The target is the DUF6294 domain-containing protein from Pseudonocardiaceae.

Target sequence: MQVSATAQAVCSGAGSCWFTWGRIKAGDCTMDHAKWTLNRDGSASFEAVITSSDSNDAWLMWVDALDSSRFVLGAIHHNGDPKFVKGTVKNQWHWWFARGSFNADFFDRIDSMRLKSHC

Starting nanobody, numbered, like the target, sequentially along the chain: QVQLVESGGGLVQAGGSLRLSCAASGRTSSIYLMGWFRQAPGKEREIVGAISVPSGGTYYADSVRGRVTISRDYAQNTVYLQMNSLKPEDTAVYYCAAVEFRDSVPISNEKDWEYWGQGTQVTVSS

This is the structural model for those sequences.
């Protein structure tokens, strides 16, 4: 486990909450402008700009929604897989876009989101 | 299915400013990334910068960092390139480009961008 960071929810009255992180570095890799958006219907979306100084690296990312007591409500996943993976290209920036889902039943309890990553 | 139309180009003196606009129309609901490239005479097309449609996050090439700003008018589906402190080497045709959703977009490689406008000429005189 290389890096872990938590973002507080910012929510709209239209049933969406978003979470942003500052620049994240792990080894030779950089992730910038990371943002998760979670919707009341259980859909989620992610974006970040990523790069590496080494052509064989890949970002691995796991994200959990937390309640106000910082207990884990659940993971964001794609097709049941909580691990998000994206390969990097040496010394080039890529915009990484991903979609996921979560258990909509806990949407109203979400207070923060923890991003764990390794590269 | 997506049309991009640039405007705002013209002649400007060195040190001046100019704002370019890119209006997107058609089936734009799947567009996730919009950006600006430029091509000077005899050179390859190069990235100027890009903006995420969902978030508004921006990326700028080192050659223009600090002198340009990309912004978006969400109501009119329009992206702007504000250029300040213009230099003669900024003379080029400026192109708006866009990409539909996919999980990775290499930002500076023109061949990975799917939709293009016809371009607008910017000429910076000394």
């Amino acid at each position: 486990m290389q890096v872990s960071a938590t973002a507080q929810a910012v929510c709209s009255g239209a049933g969406s909450c978003w979470f942003t992180w500052g620049r994240i570095k792990a080894g030779d890799c950089t992730m910038d402008h990371a943002k998760w958006t979670l919707n009341r219907d259980g859909s989620a979306s992610f974006e970040a700009v990523i790069t590496s100084s080494d052509s064989n690296d890949a970002w691995l990312m796991w994200v959990d929604a937390l309640d106000s007591s910082r207990f884990v409500l659940g993971a964001i996943h794609h097709n049941g897989d909580p691990k998000f993976v994206k390969g990097t290209v040496k010394n080039q920036w890529h915009w990484w876009f991903a979609r996921g889902s979560f258990n909509a039943d806990f949407f109203d309890r979400i207070d923060s989101m923890r991003l764990k990553s390794h590269c | 299915q997506v049309q991009l139309v640039e405007s705002g180009g013209g002649l400007v003196q060195a040190g001046g400013s100019l704002r370019l606009s890119c209006a997107a129309s058609g089936r734009t609901s799947s567009i996730y990334l919009m950006g600006w490239f430029r091509q000077a005479p005899g050179k390859e097309r190069e990235i100027v910068g890009a903006i995420s449609v969902p978030s508004g996050g921006t990326y700028y090439a080192d050659s223009v960092r600090g002198r340009v700003t990309i912004s978006r008018d969400y109501a009119q589906n329009t992206v702007y390139l504000q250029m300040n402190s213009l230099k003669p080497e900024d003379t080029a045709v400026y192109y708006c480009a866009a990409v539909e959703f996919r999980d990775s977009v290499p930002i500076s490689n023109e061949k990975d961008w799917e939709y293009w406008g016809q371009g607008t000429q910017v000429t910076v005189s000394s």

None of the binders discussed here was ever made or assayed; the structures and the effects on binding are all computational predictions.

If p.Ser104Ile is engineered into this binder, the target is predicted to find it a tighter partner, by a plain margin. Residue 104 sits in the third complementarity-determining region (CDR3) of the nanobody. Its serine touched the target's Lys86 and hydrogen-bonded to His94. The isoleucine gave up that hydrogen bond but reached Ile50, Lys86, His94 and Trp96. The gain probably reflects the larger nonpolar surface it buries. The edit was kept, and this mutant became the current lead.

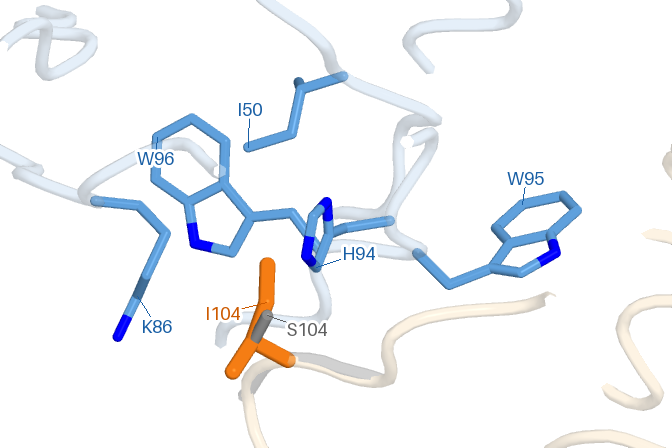
Close-up of p.Ser104Ile, with the old side chain in gray, the new one in orange and the target's Ile50, Lys86, His94, Trp95 and Trp96 in blue. Throughout, dashed lines are the polar contacts of just the one model drawn; the discussion ignores those that don't recur across predictions.

The effect of p.Tyr32Gln on binding, judged against the current lead, was predicted to be a large reduction. Tyr32, in CDR1, lay against the target's Phe97 and hydrogen-bonded to Arg99. The model could not settle on a reliable placement for the glutamine mutant, so no replacement contacts can be described. Glutamine has no aromatic ring to offer Phe97, which may be part of the reason. The edit was dropped.

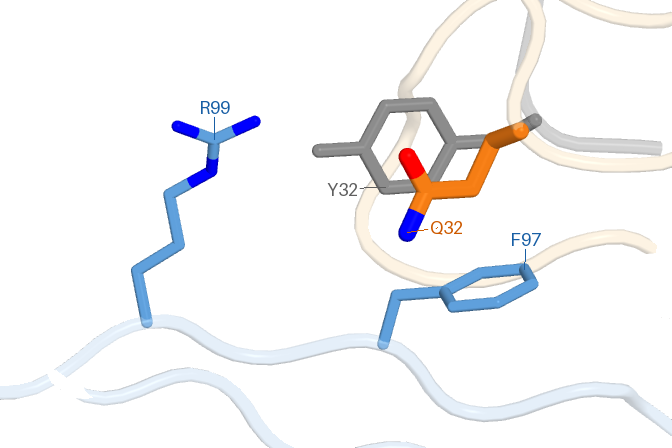
Close-up of p.Tyr32Gln beside the target's Phe97 and Arg99.

As for p.Leu33Lys, also in CDR1, the mutant was predicted to bind the target far more loosely. The binder's Leu33 had rested against the target's Trp95, a nonpolar contact. With lysine there, the predicted complex was too uncertain to interpret. A plausible explanation is the cost of placing a charged group where a greasy one had met an aromatic ring. The current lead stayed as it was.

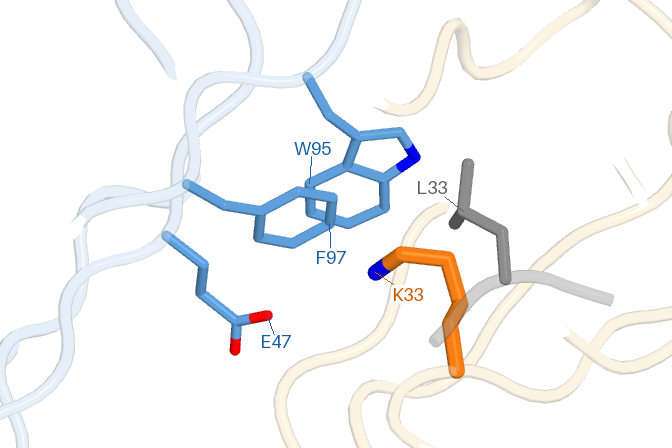
Close-up of p.Leu33Lys, with the target's Glu47, Trp95 and Phe97.

The outcome for the p.Asp103Glu mutant was a large one: it was predicted to bind the target much better. Asp103, in CDR3, formed a salt bridge with the target's Lys86, touched the same residue and paired backbone to backbone with Phe97. Glutamate kept both the salt bridge and the backbone pairing. Elsewhere, the hydrogen bond from the binder's Tyr32 to Arg99 disappeared. The listed contacts therefore do not explain the size of the gain; the longer acidic side chain may simply suit Lys86 better. The edit was carried forward in a new current lead.

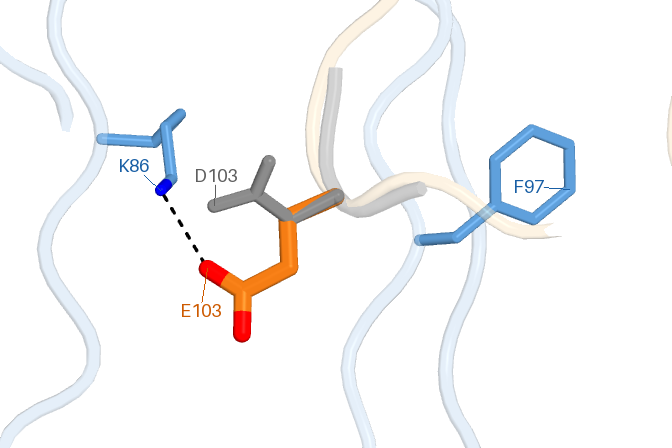
Close-up of p.Asp103Glu, with the target's Lys86 and Phe97.

The p.Ile107Phe mutant was thought to leave this binder far less able to bind the target. In CDR3, Ile107 touched the target's Trp93, His94 and Trp95 and formed a backbone pairing with Trp93. Phenylalanine held those side-chain contacts and added Val49, but the backbone pairing was lost. Two gains elsewhere, a hydrogen bond from Tyr32 to Arg99 and contact between Val105 and Phe97, did not compensate. The bulkier ring probably fits poorly here. Isoleucine was retained.

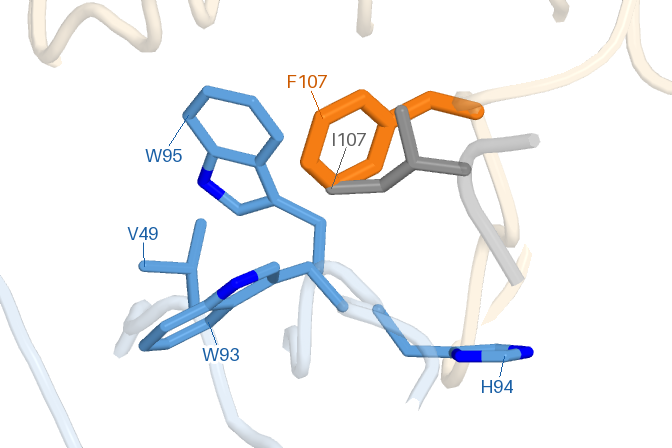
Close-up of p.Ile107Phe, with the target's Val49, Trp93, His94 and Trp95.

The p.Tyr32Phe edit was predicted to spare affinity for the target, leaving the mutant about level with the current lead. In that lead, Tyr32 touched Phe97 but no longer hydrogen-bonded to Arg99, and the new phenylalanine made the same contact with Phe97. The two residues differ only by a hydroxyl group, so the result suggests that the aromatic ring matters more here. The edit was not adopted.

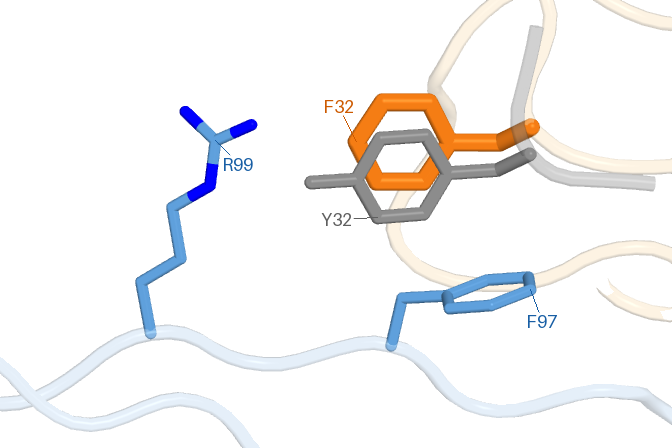
Close-up of p.Tyr32Phe, with the target's Phe97 and Arg99.

If p.Ala50Tyr/p.Glu103Leu is engineered into this binder, the target is predicted to find it a much looser partner. Ala50, in CDR2, had only grazed the target's Trp95, whereas Glu103 held the salt bridge to Lys86 and the backbone pairing with Phe97. Neither new side chain could be placed dependably. Losing the negative charge opposite Lys86 is a likely handicap, but the two edits were made together and their shares cannot be separated. Both were discarded.

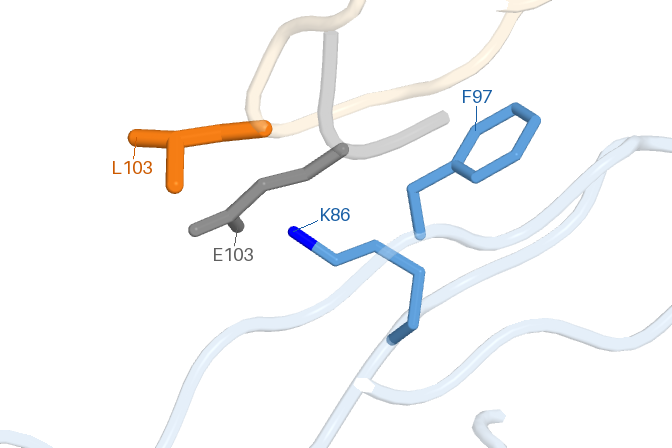
Close-up of p.Glu103Leu from the double mutant, laid onto the earlier design's pose, with the target's Lys86 and Phe97.

The effect of p.Tyr59Pro on binding, judged against the current lead, was predicted to be a severe reduction. Tyr59, in CDR2, lay against the target's Trp93 and Trp95. The proline mutant yielded no trustworthy arrangement at the interface. Proline is smaller and lacks an aromatic ring, so it probably cannot replace tyrosine's contact with the two tryptophans. Tyr59 was kept.

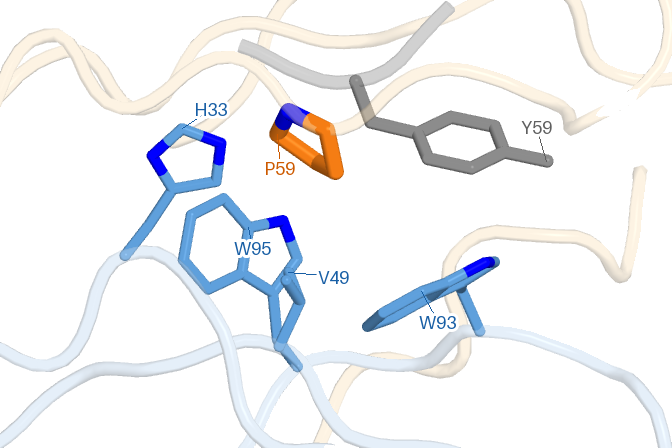
Close-up of p.Tyr59Pro, with the target's His33, Val49, Trp93 and Trp95.

As for p.Ser55Thr, the mutant was predicted to bind the target much as the current lead did. Ser55, in CDR2, touched Glu47 and hydrogen-bonded to it. Threonine preserved both interactions and added contact with Lys35, as expected of a slightly larger side chain that still carries a hydroxyl. Nearby, Ala50 gained contact with Trp95, while the backbone of the binder's Thr58 lost its hydrogen bond to His33. The edit was not taken up.

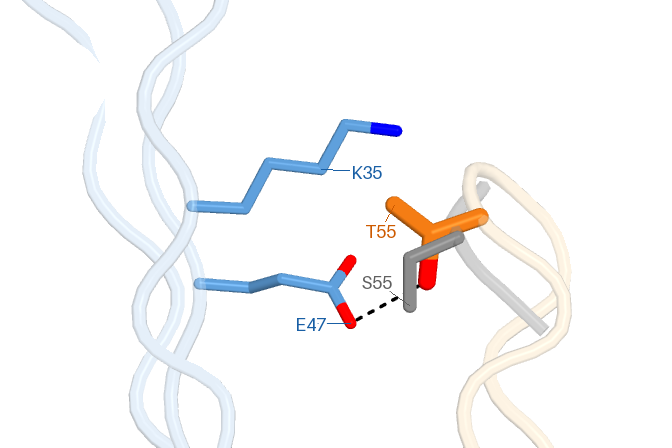
Close-up of p.Ser55Thr, with the target's Lys35 and Glu47.

The outcome for the p.Ser52Leu mutant was that it was predicted to bind the target much worse. Ser52, another CDR2 residue, hydrogen-bonded to the target's Glu47 and touched Trp95. Once leucine was introduced, the model lost confidence in how the side chain would sit. Leucine cannot form a side-chain hydrogen bond with Glu47, which may account for some of the loss. Serine remained in the current lead.

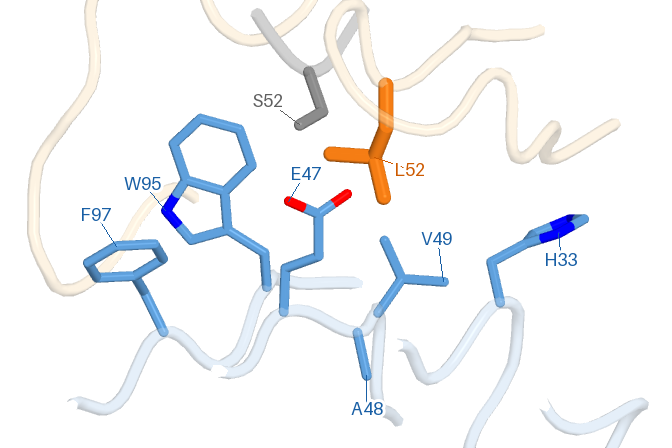
Close-up of p.Ser52Leu, with the target's His33, Glu47, Ala48, Val49, Trp95 and Phe97.

The p.Val105Tyr mutant was thought to leave this binder far less able to bind the target. Val105, in the middle of the CDR3 contact stretch, paired backbone to backbone with the target's Trp95. No dependable position was found for the tyrosine, so the fate of that pairing is unclear. Tyrosine is much bulkier than valine, and crowding is a reasonable suspicion, though not one the contacts can confirm. The edit was rejected.

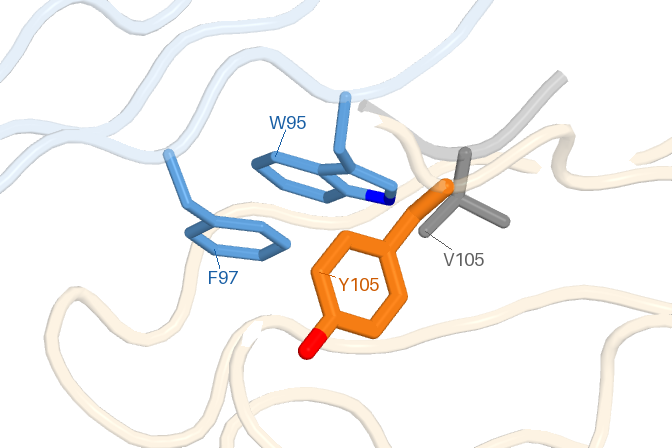
Close-up of p.Val105Tyr, with the target's Trp95 and Phe97.

The p.Ile104Thr edit was predicted to compromise affinity for the target severely. Ile104, introduced by the first edit, touched Ile50, Lys86, His94 and Trp96; threonine kept only Lys86. The binder's Tyr32 regained its hydrogen bond to Arg99, but the Thr58 backbone lost its own to His33. The smaller, more polar side chain probably gives up too much nonpolar contact. Isoleucine stayed.

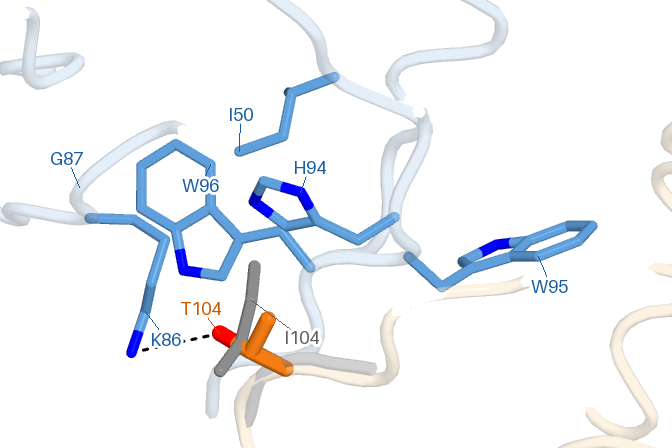
Close-up of p.Ile104Thr, with the target's Ile50, Lys86, Gly87, His94, Trp95 and Trp96.

If p.Phe101Arg is engineered into this binder, the target is predicted to find it a far looser partner. Phe101, in CDR3, lay against the target's Phe97 and Arg99. Its replacement brought a positive charge close to Arg99, which is itself positive, and the contacts made by phenylalanine were gone. Repulsion between the like charges probably contributed. The edit was not carried forward.

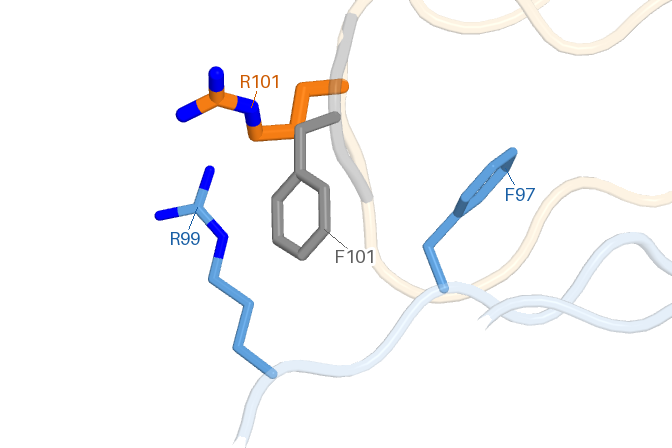
Close-up of p.Phe101Arg, with the target's Phe97 and Arg99.

The effect of p.Glu103Ile on binding, judged against the current lead, was predicted to be a large reduction. Here position 103 was changed by itself. Glu103 had provided the salt bridge to Lys86 and the backbone pairing with Phe97, whereas the isoleucine could not be positioned with any confidence. An uncharged side chain cannot form that salt bridge, the likeliest reason for the loss. Glutamate was retained.

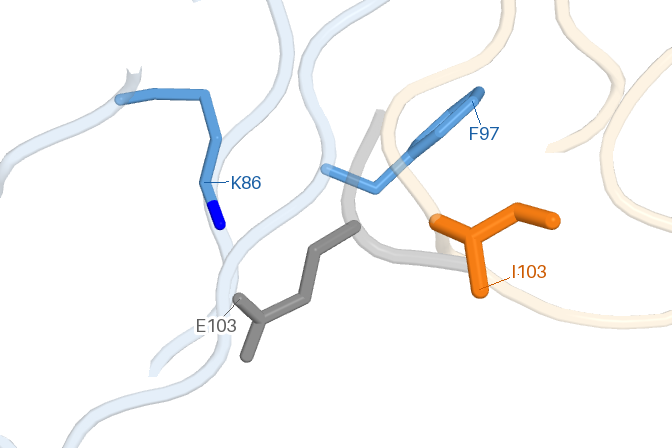
Close-up of p.Glu103Ile, laid onto the earlier design's pose, with the target's Lys86 and Phe97.

As for p.Glu103Leu/p.Pro106Gln, the mutant was predicted to bind the target more loosely, a plain loss. Leu103 kept the backbone pairing with Phe97 but not the salt bridge to Lys86. Pro106, also in CDR3, had touched His94; Gln106 touched both His94 and Gln92 and hydrogen-bonded to the latter, as did the binder's Ser108. These new polar contacts evidently did not offset the lost charge pairing, if that was indeed the cause, since the edits were not tested apart. Neither was kept.

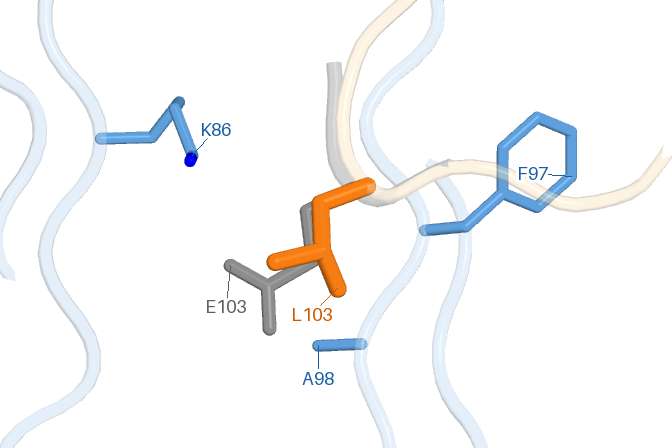
Close-up of p.Glu103Leu from the double mutant, with the target's Lys86, Phe97 and Ala98.

The outcome for the p.Gly57Ser/p.Phe101Tyr mutant was that it was predicted to bind the target better, by a plain margin. Gly57, in CDR2, had only brushed Trp95; Ser57 contacted His33 instead. Tyr101 still touched Phe97 and Arg99, as phenylalanine had. Elsewhere, Tyr32 hydrogen-bonded to Arg99 and Ala50 settled against Trp95. The added contacts may explain the gain, but it cannot be assigned to either edit. Both were carried forward together as the current lead.

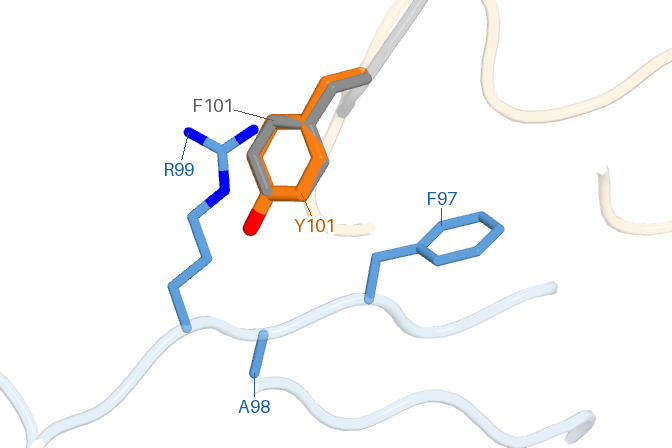
Close-up of p.Phe101Tyr from the double mutant, with the target's Phe97, Ala98 and Arg99.

The p.Leu33Lys mutant, now built on the updated current lead, was thought to leave this binder far less able to bind the target. Leu33 still lay against Trp95, and lysine again left the predicted interface unresolved. The changes made since this edit was first examined had not made the position tolerant of it, consistent with a preference for a nonpolar side chain beside Trp95. Leucine was kept.

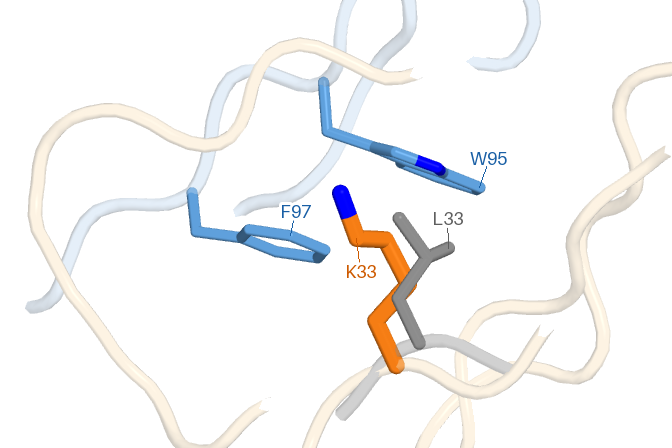
Close-up of p.Leu33Lys in the later design, with the target's Trp95 and Phe97.

The p.Asn109Thr edit was predicted to spare affinity for the target, with no meaningful change from the current lead. Asn109, towards the end of CDR3, had no steady contact with the target. Threonine formed a hydrogen bond to Gln92, yet this brought no predicted benefit; the contacts do not show why. The edit was left out.

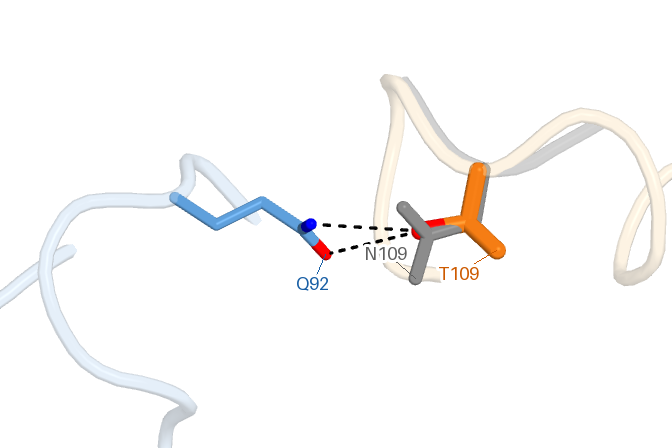
Close-up of p.Asn109Thr, with the target's Gln92.

The best design was therefore the p.Gly57Ser/p.Phe101Tyr mutant, which also carried p.Ser104Ile and p.Asp103Glu. It was predicted to bind far better than the starting nanobody.

Final sequence: QVQLVESGGGLVQAGGSLRLSCAASGRTSSIYLMGWFRQAPGKEREIVGAISVPSGSTYYADSVRGRVTISRDYAQNTVYLQMNSLKPEDTAVYYCAAVEYREIVPISNEKDWEYWGQGTQVTVSS

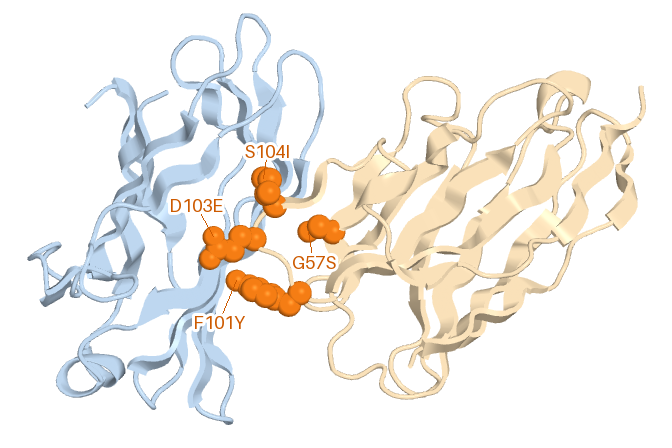
The whole final complex, with the target in pale blue, the binder in pale orange and the side chains that differ from the start as orange spheres.

Taken together, the predictions favor a binder whose CDR3 combines charge, nonpolar surface and backbone pairing. Position 103 wants an acid facing Lys86, glutamate rather than aspartate; isoleucine failed there alone, and leucine appeared only in losing pairs. Position 104 favors isoleucine over serine or threonine, in keeping with its nonpolar contacts. Valine at 105 and isoleucine at 107 are best left alone, since the larger aromatic residues tried there were costly. Position 101 suits an aromatic residue and not arginine, which approaches Arg99; whether tyrosine surpasses phenylalanine remains open, because it was tested only alongside p.Gly57Ser.

In CDR1, position 32 needs an aromatic ring, tyrosine or phenylalanine, and position 33 a nonpolar side chain such as leucine, not lysine. In CDR2, tyrosine at 59 serves the tryptophans, while small hydroxyl-bearing residues suit Glu47: serine at 52, and serine or threonine at 55. Position 109 appears tolerant. The main things to avoid are losing the charge opposite Lys86, placing positive charge near Arg99 or Trp95, and assuming that an extra contact will always mean tighter predicted binding.